Scientist: How does a small protein grip a helical surface rich in methionine, tryptophan and other oily side chains, while accommodating the polar groups among them? That is the problem posed by this bacterial acyl-CoA dehydrogenase family protein, and our candidate is a 93-residue minibinder.

The target sequence is: MNFDLTDDQQAFADTAKQFAEQELAPHAAKWDREHIFPKEVIQKAGELGFCSLYSPEDEGGMGLSRLDSSIIFEQLAMGCTTTTAMLTIHNMATWMVATWGTRAAKDKWCPSLVTGEK

The starting binder is: QLEFDWEEFGLTPEELANMTKEELFDFFRRVFEKAREEKKGGNKEKINFFEKMAKYMLDEVSIIYDLYKDGDFSPKHFYEFVRNALEQIYNFF

A model of the two together, with the target as the first chain:
Amino acid sequence: MNFDLTDDQQAFADTAKQFAEQELAPHAAKWDREHIFPKEVIQKAGELGFCSLYSPEDEGGMGLSRLDSSIIFEQLAMGCTTTTAMLTIHNMATWMVATWGTRAAKDKWCPSLVTGEK
Amino acid sequence: QLEFDWEEFGLTPEELANMTKEELFDFFRRVFEKAREEKKGGNKEKINFFEKMAKYMLDEVSIIYDLYKDGDFSPKHFYEFVRNALEQIYNFF
Repeated sequence: MNFDLTDDQQAFADTAKQFAEQELAPHAAKWDREHIFPKEVIQKAGELGFCSLYSPEDEGGMGLSRLDSSIIFEQLAMGCTTTTAMLTIHNMATWMVATWGTRAAKDKWCPSLVTGEK
Repeated sequence: QLEFDWEEFGLTPEELANMTKEELFDFFRRVFEKAREEKKGGNKEKINFFEKMAKYMLDEVSIIYDLYKDGDFSPKHFYEFVRNALEQIYNFF
């Protein structure tokens, strides 16, 4: 399959790769060995947009296609598959609220879901 | 992504629609334990990490469950979320 990414899409994929290499890979074995959940790493991922990849932009999401999002998940998984599994579930929760939630539900949850705080 | 057998785990749409939050969490735990047993620990080193991460996954499930009970999501959308989350657990191993 031939990827036809724009420069911006490639830059974001490179950002995900750097994050995985710098924030996930060095710690994954320690997290597993010491039974640590890396909540602050999820929040860092949220700051970079990885908690809201395919969520609509008008609710704070990145607005990517599902295909582009899967490319990002592939980069993240090279650093830590367990953290990425959490991020896939988190992205789905964020998208459901941002897409189908009432205005009240969106106002309550989208800011913290997008940032990775929740 | 591996095929998830809803009949094997005993979950029907009617059962899911009638679960309390605690019953849903217990169901997720049972699926986790069964997947760990059946996969022969292919990711054994990551089991403890995944168990700790599962608490945050259940926080997400709690948010979605509460919004479903409030009427924000259709039963179909709720089932799709639960199914996808369970498939992630099952396929993790």

Colleague: The binder presents its third and fourth helices and the loop between them. All structures and binding effects here come from prediction, with nothing measured in a laboratory.

Scientist: True or false: E45T/M53R/F81L raises the binder's predicted affinity.

Colleague: False; it drops sharply, and no reliable bound arrangement emerges. In the starting binder, Glu45 touches the target's Asp32, Met53 its Phe37, Thr82 and Met86, and Phe81 its Met92, Ala93 and Met96. A charge in one oily patch and a smaller side chain in another could both hurt, but their effects cannot be separated. The start remains the working design.

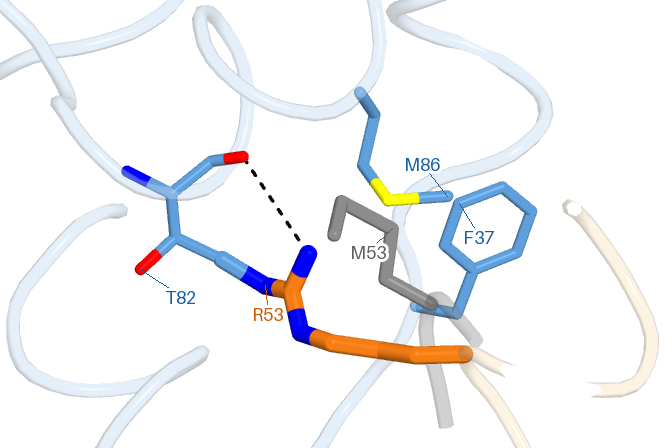
M53R near target Phe37, Thr82 and Met86, with the old side chain gray, the new one orange and target residues blue. Only one of the repeated predictions is pictured each time, with dashes for its possible hydrogen bonds; the discussion ignores those that don't recur across predictions.

Scientist: What does F49V/F50Y/H77N do to binding?

Colleague: It impairs predicted binding, so we drop it. The binder's Phe49 covers a broad target patch including Trp31, Asp32, Ile36 and Thr82, whereas valine reaches only His35. Position 50 hardly engages the target either way, and Asn77 keeps the histidine's contact with target Trp100. Lost coverage is a plausible cause, though unproven.

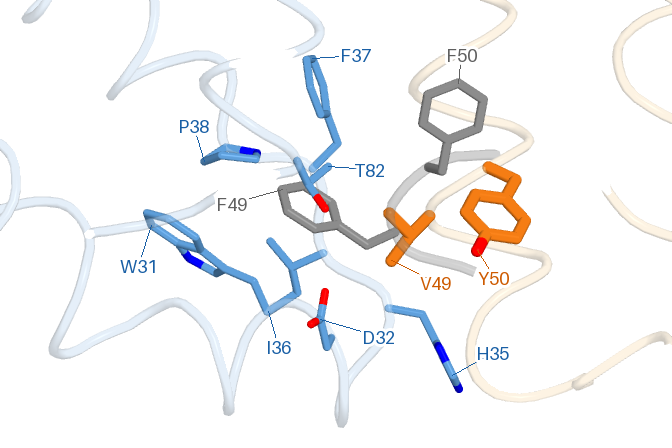
F49V/F50Y beside target Trp31, Asp32, His35 and Thr82.

Scientist: Is the H77I mutant a stronger or weaker binder than the working design?

Colleague: Neither, by prediction. This fourth-helix position trades the target's Trp100 for its Trp95 and Met96, perhaps an even exchange of nonpolar surface. We keep histidine.

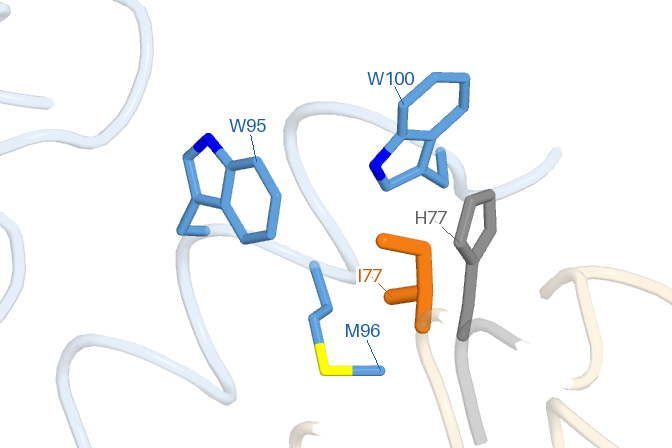
H77I with target Trp95, Met96 and Trp100.

Scientist: Is F73L a gain or a loss?

Colleague: Seemingly a gain in the predictions, and it becomes the working design. In the binder's loop, leucine keeps the phenylalanine's contacts with target Met96 and Trp100 but gives up Val97. Its neighbour Asp72 now forms a backbone-to-backbone hydrogen bond with target Thr102 and touches Ala105. The smaller side chain may let the loop settle better.

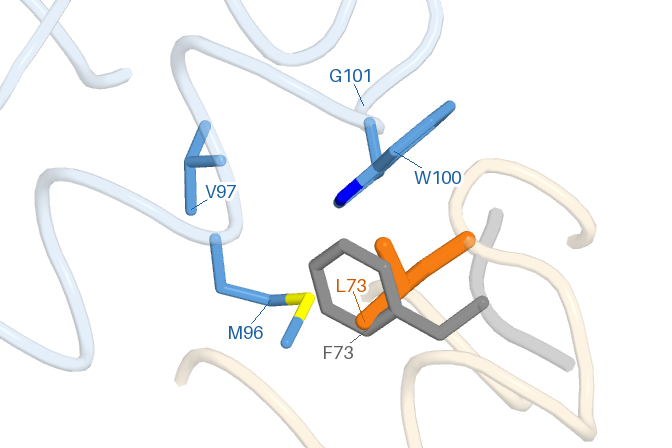
F73L with target Met96, Val97 and Trp100.

Scientist: Following I63F, how does the binder compare with the working design?

Colleague: It is predicted to bind better, so Phe63 is carried forward. On the third helix, isoleucine touches only the target's Trp109, while phenylalanine also reaches Val97, Leu113 and Lys118. The ring probably fills this largely nonpolar region more fully, even though the binder's Leu67 loses its contacts there.

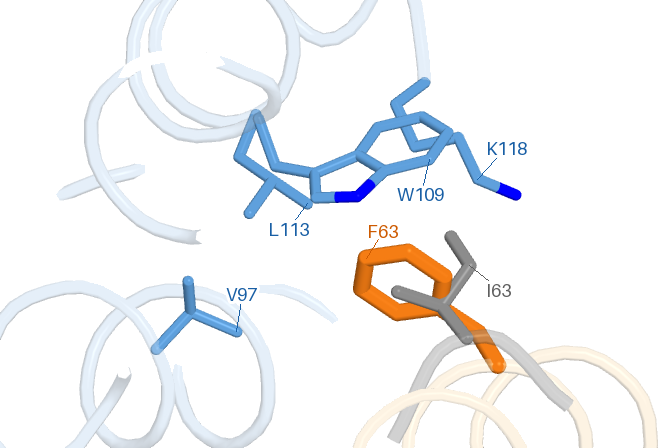
I63F among target Val97, Trp109, Leu113 and Lys118.

Scientist: What's the verdict on F49Q/L67I/Q88F?

Colleague: Favourable: modelled binding improves, and all three join the working design. Position 49 exchanges packing on the target's Thr82 and Ala85 for a hydrogen bond to Asp32. Ile67 rests on target Trp109, which leucine only grazes. Position 88 gives up a hydrogen bond to target Thr88 and contact with Met92, laying a ring across Ala85, Thr88 and Ile89. Each looks chemically sensible, but the credit belongs to the set.

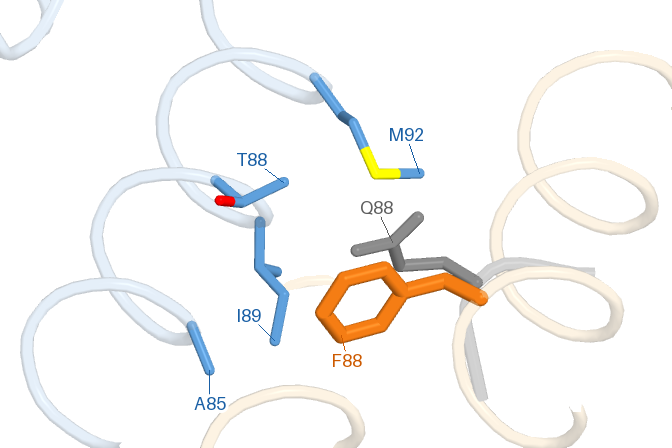
Q88F with target Ala85, Thr88, Ile89 and Met92.

Scientist: True or false: I64L boosts affinity.

Colleague: False; predicted affinity stays level. Both isomers sit on the target's Ala93 from the third helix, and leucine adds Met96 without evident benefit. Either oily shape seems adequate, and Ile64 stays.

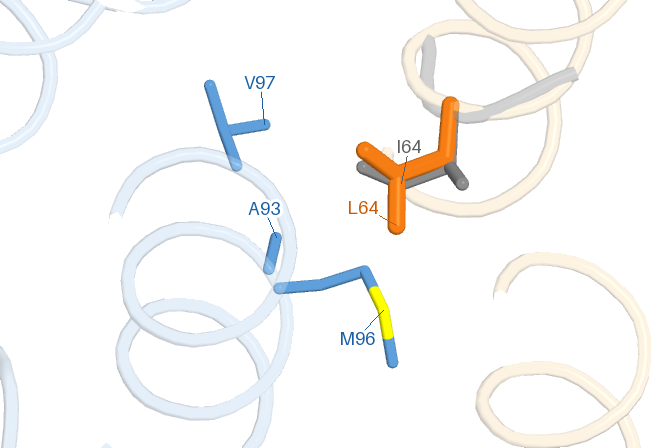
I64L near target Ala93, Met96 and Val97.

Scientist: Explain the effect of K52R/Y56S/M57F.

Colleague: Computed binding weakens, so the mutant is set aside. Arg52 preserves the lysine's salt bridge to target Asp32. Ser56 retains only Met86 of the tyrosine's target partners, losing Phe37 and Ile89, and Phe57 scarcely reaches the Ile89 that methionine packs against. Thinner packing along the third helix may be responsible, but no single substitution is isolated.

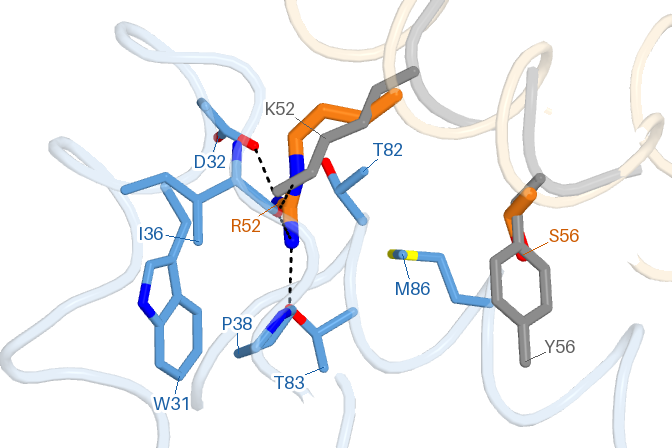
K52R/Y56S with target Trp31, Asp32, Ile36 and Met86.

Scientist: With K52R alone, is the binder stronger or weaker?

Colleague: Neither; it is expected to bind equivalently. Both residues pair with the target's Asp32 and hydrogen-bond to the backbone of its Trp31 and Ile36, so either long, positive side chain appears to serve. That points to position 56 or 57, or the combination, for the previous loss. Lys52 stays.

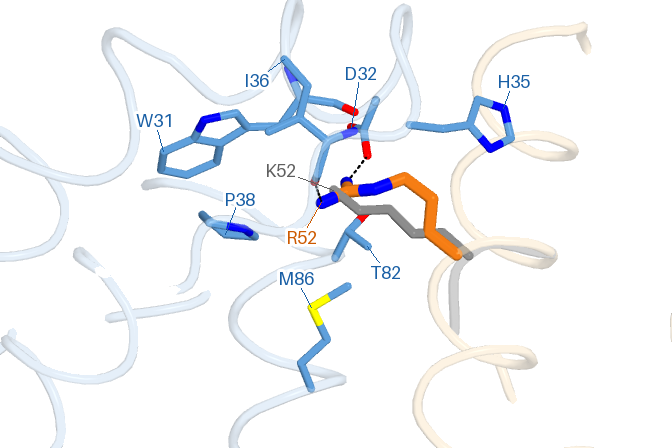
K52R beside target Trp31, Asp32, His35 and Ile36.

Scientist: Would you call Y56W a gain or a loss?

Colleague: A wash, as modelled. Tryptophan covers the same target Phe37, Met86 and Ile89 as tyrosine and adds a hydrogen bond to the Met86 backbone. That bond may merely replace one to water. We keep Tyr56.

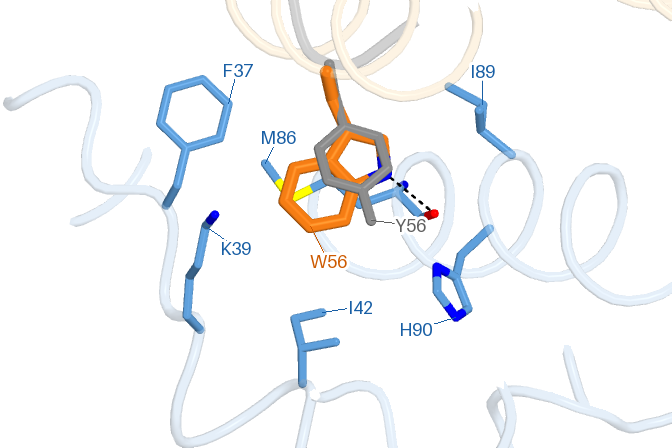
Y56W with target Phe37, Met86 and Ile89.

Scientist: After N48R/K52R/I64L, how does binding compare?

Colleague: It is predicted to be comparable, and the working design stands. Asn48 only brushes the target's His35, while Arg48 packs there and joins Arg52 in pairing with Asp32. Leu64 again adds target Met96. However, the binder's Gln49 loses its hydrogen bond to Asp32, so the arginines may simply displace an existing partner.

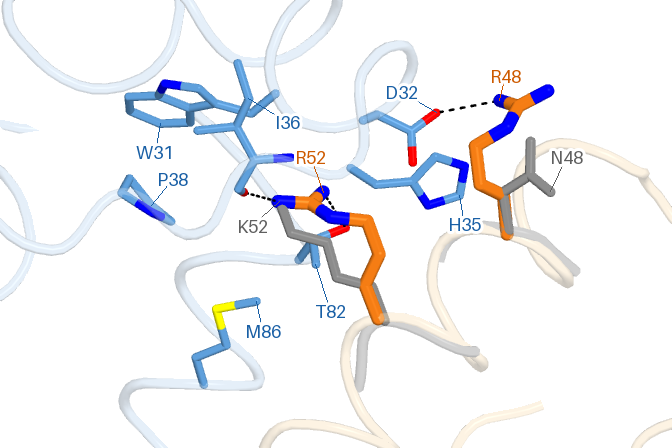
N48R/K52R around target Trp31, Asp32 and His35.

Scientist: Your verdict on I64H?

Colleague: Strongly unfavourable, with much weaker predicted binding, so it is rejected. Histidine touches the target's Ala93 and Met96, just as leucine does, but its polar nitrogens probably shed water without finding partners. The binder's Phe63 also loses target Leu113, and its Leu73 loses Trp100. Touching the same residues is evidently not enough.

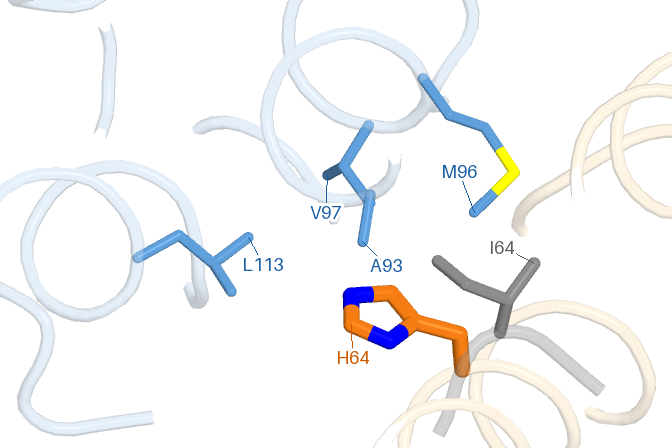
I64H among target Ala93, Met96, Val97 and Leu113.

Scientist: True or false: F88V increases affinity.

Colleague: False; computed affinity holds steady. Valine leaves the target's Ala85, Thr88 and Ile89 and touches Met92 instead. The ring on the fourth helix therefore looks dispensable, although we retain it.

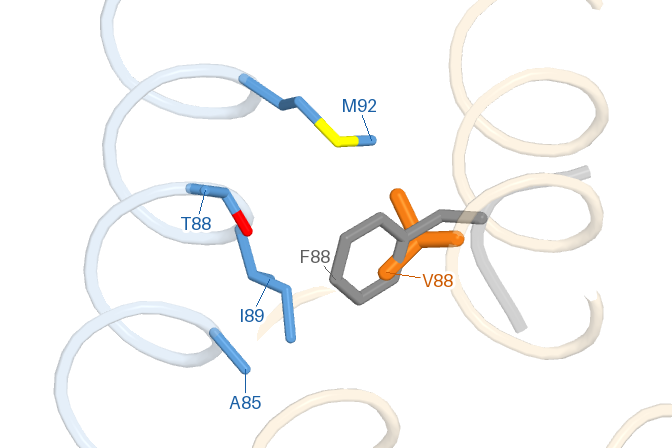
F88V with target Ala85, Thr88, Ile89 and Met92.

Scientist: What does Q49Y do?

Colleague: It impairs modelled binding, so Gln49 stays. Tyrosine lies against the target's Asp32 and Thr82 but loses the glutamine's hydrogen bond to Asp32. In this design, an amide probably suits the neighbouring carboxylate better than a bulky ring does.

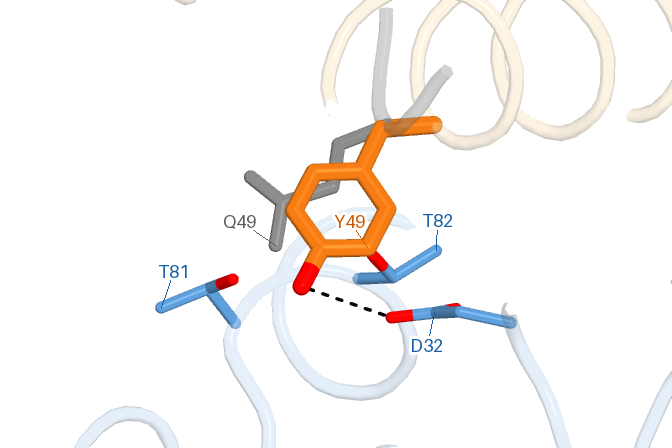
Q49Y beside target Asp32, Thr81 and Thr82.

Scientist: Does G71Y make a stronger binder or a weaker one?

Colleague: A far weaker one, by prediction, and we keep glycine. Gly71 in the binder's loop hardly meets the target's Thr102, whereas tyrosine reaches Ala104, Ala105 and Trp109. Yet the binder's Asp72 stops packing on Thr102, and Leu73 leaves target Trp100. The loop may need glycine's small size or backbone freedom to seat properly.

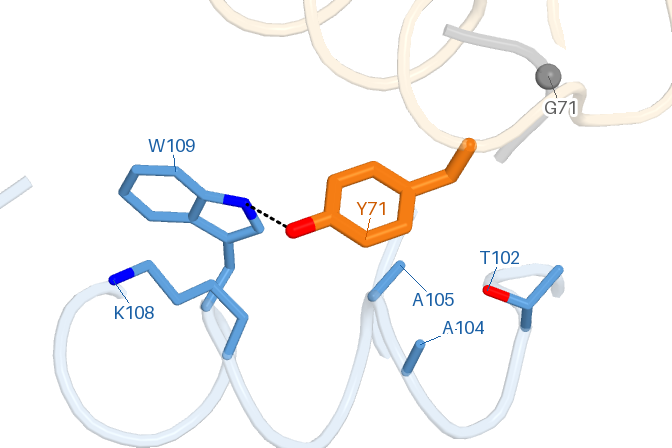
G71Y near target Thr102, Ala104, Ala105 and Trp109.

Scientist: Is K52I/M53W/H77Y a gain or a loss?

Colleague: Seemingly a loss in computed binding, so it is discarded. Ile52 cannot make the lysine's salt bridge or its hydrogen bonds to the target backbone. Position 53 shifts from target Ile89 to Ala85 and Met86, bonding to the Ala85 backbone, and Tyr77 adds target Met96 to Trp100. I suspect the missing charge, but the other substitutions may contribute.

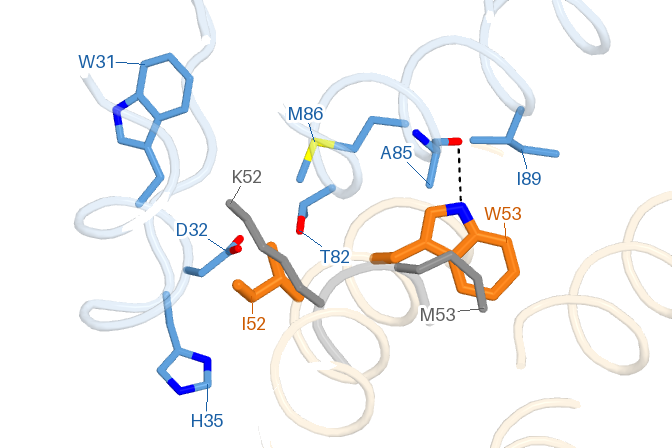
K52I/M53W with target Asp32, Ala85, Met86 and Ile89.

Scientist: Following L73H, how does the binder fare?

Colleague: Its predicted binding is far worse, so Leu73 remains. Leucine nestles against the target's Met96 and Trp100, while histidine finds no lasting contact, and the binder's Asp72 loses its hydrogen bonds to target Thr102. Since phenylalanine also packs here, polarity is a likelier problem than ring shape.

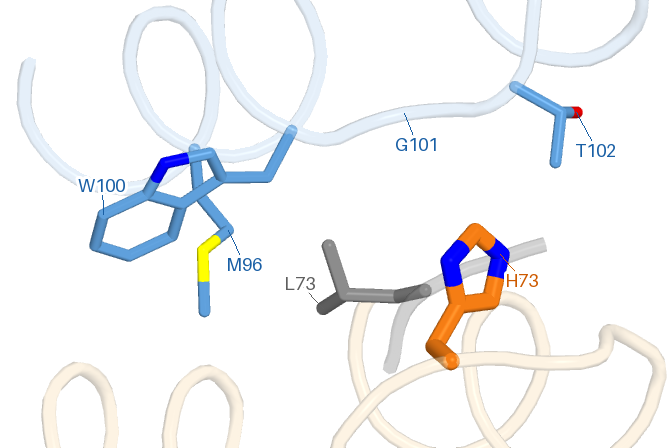
L73H near target Met96, Trp100 and Thr102.

Scientist: What's the verdict on Y56A?

Colleague: Neutral: predicted binding is about unchanged, and Tyr56 stays. Alanine loses the target's Phe37 and only skims Met86 and Ile89, so the contacts do not explain this tolerance. It does make the earlier M57F more suspect, although serine need not behave like alanine.

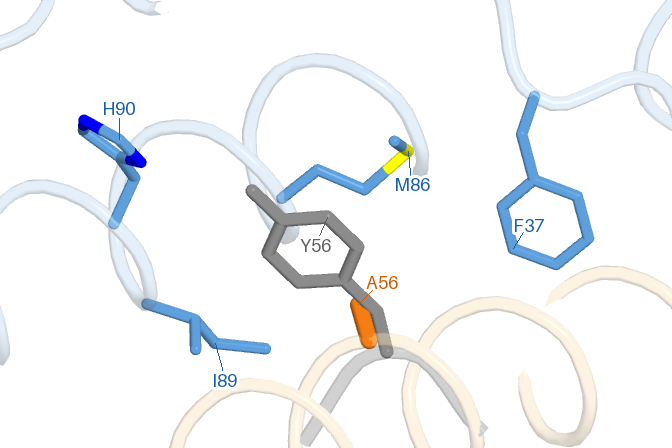
Y56A with target Phe37, Met86 and Ile89.

Scientist: Which design comes out best overall?

Colleague: The one carrying F49Q/I63F/L67I/F73L/Q88F. It is predicted to bind far better than the start, with a confidently modelled interface.

Its sequence is: QLEFDWEEFGLTPEELANMTKEELFDFFRRVFEKAREEKKGGNKEKINQFEKMAKYMLDEVSFIYDIYKDGDLSPKHFYEFVRNALEFIYNFF

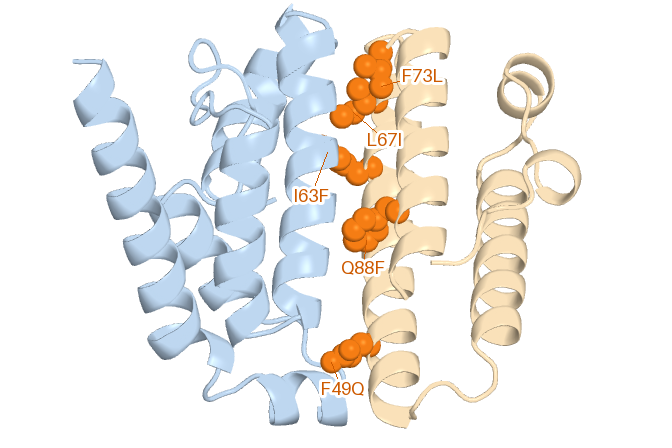
The final complex, with the target pale blue, the binder pale orange and side chains that differ from the start as orange spheres.

Scientist: So what does this target want from a binder?

Colleague: The predictions favor a nonpolar centre with polar contacts at both ends. In the centre, they favor phenylalanine at binder position 63, against the target's Trp109 and Leu113, and isoleucine or leucine at 64, over Ala93. The binder's Met53, Met57, Ile67 and Phe81 extend that surface, though none is tested alone.

At one end, they favor lysine or arginine at 52 and glutamine at 49, facing the target's Asp32. At the other, they favor a loop with Gly71, Asp72 bonded to target Thr102, and Leu73 against target Met96 and Trp100. Binder positions 56, 77 and 88 look more forgiving.

They argue against histidine at 64 or 73, tyrosine at 49 or 71 and, less certainly, removing the charge at 52 or adding one at 53. Extra contacts are not expected to help when they come at the cost of those that seat the loop.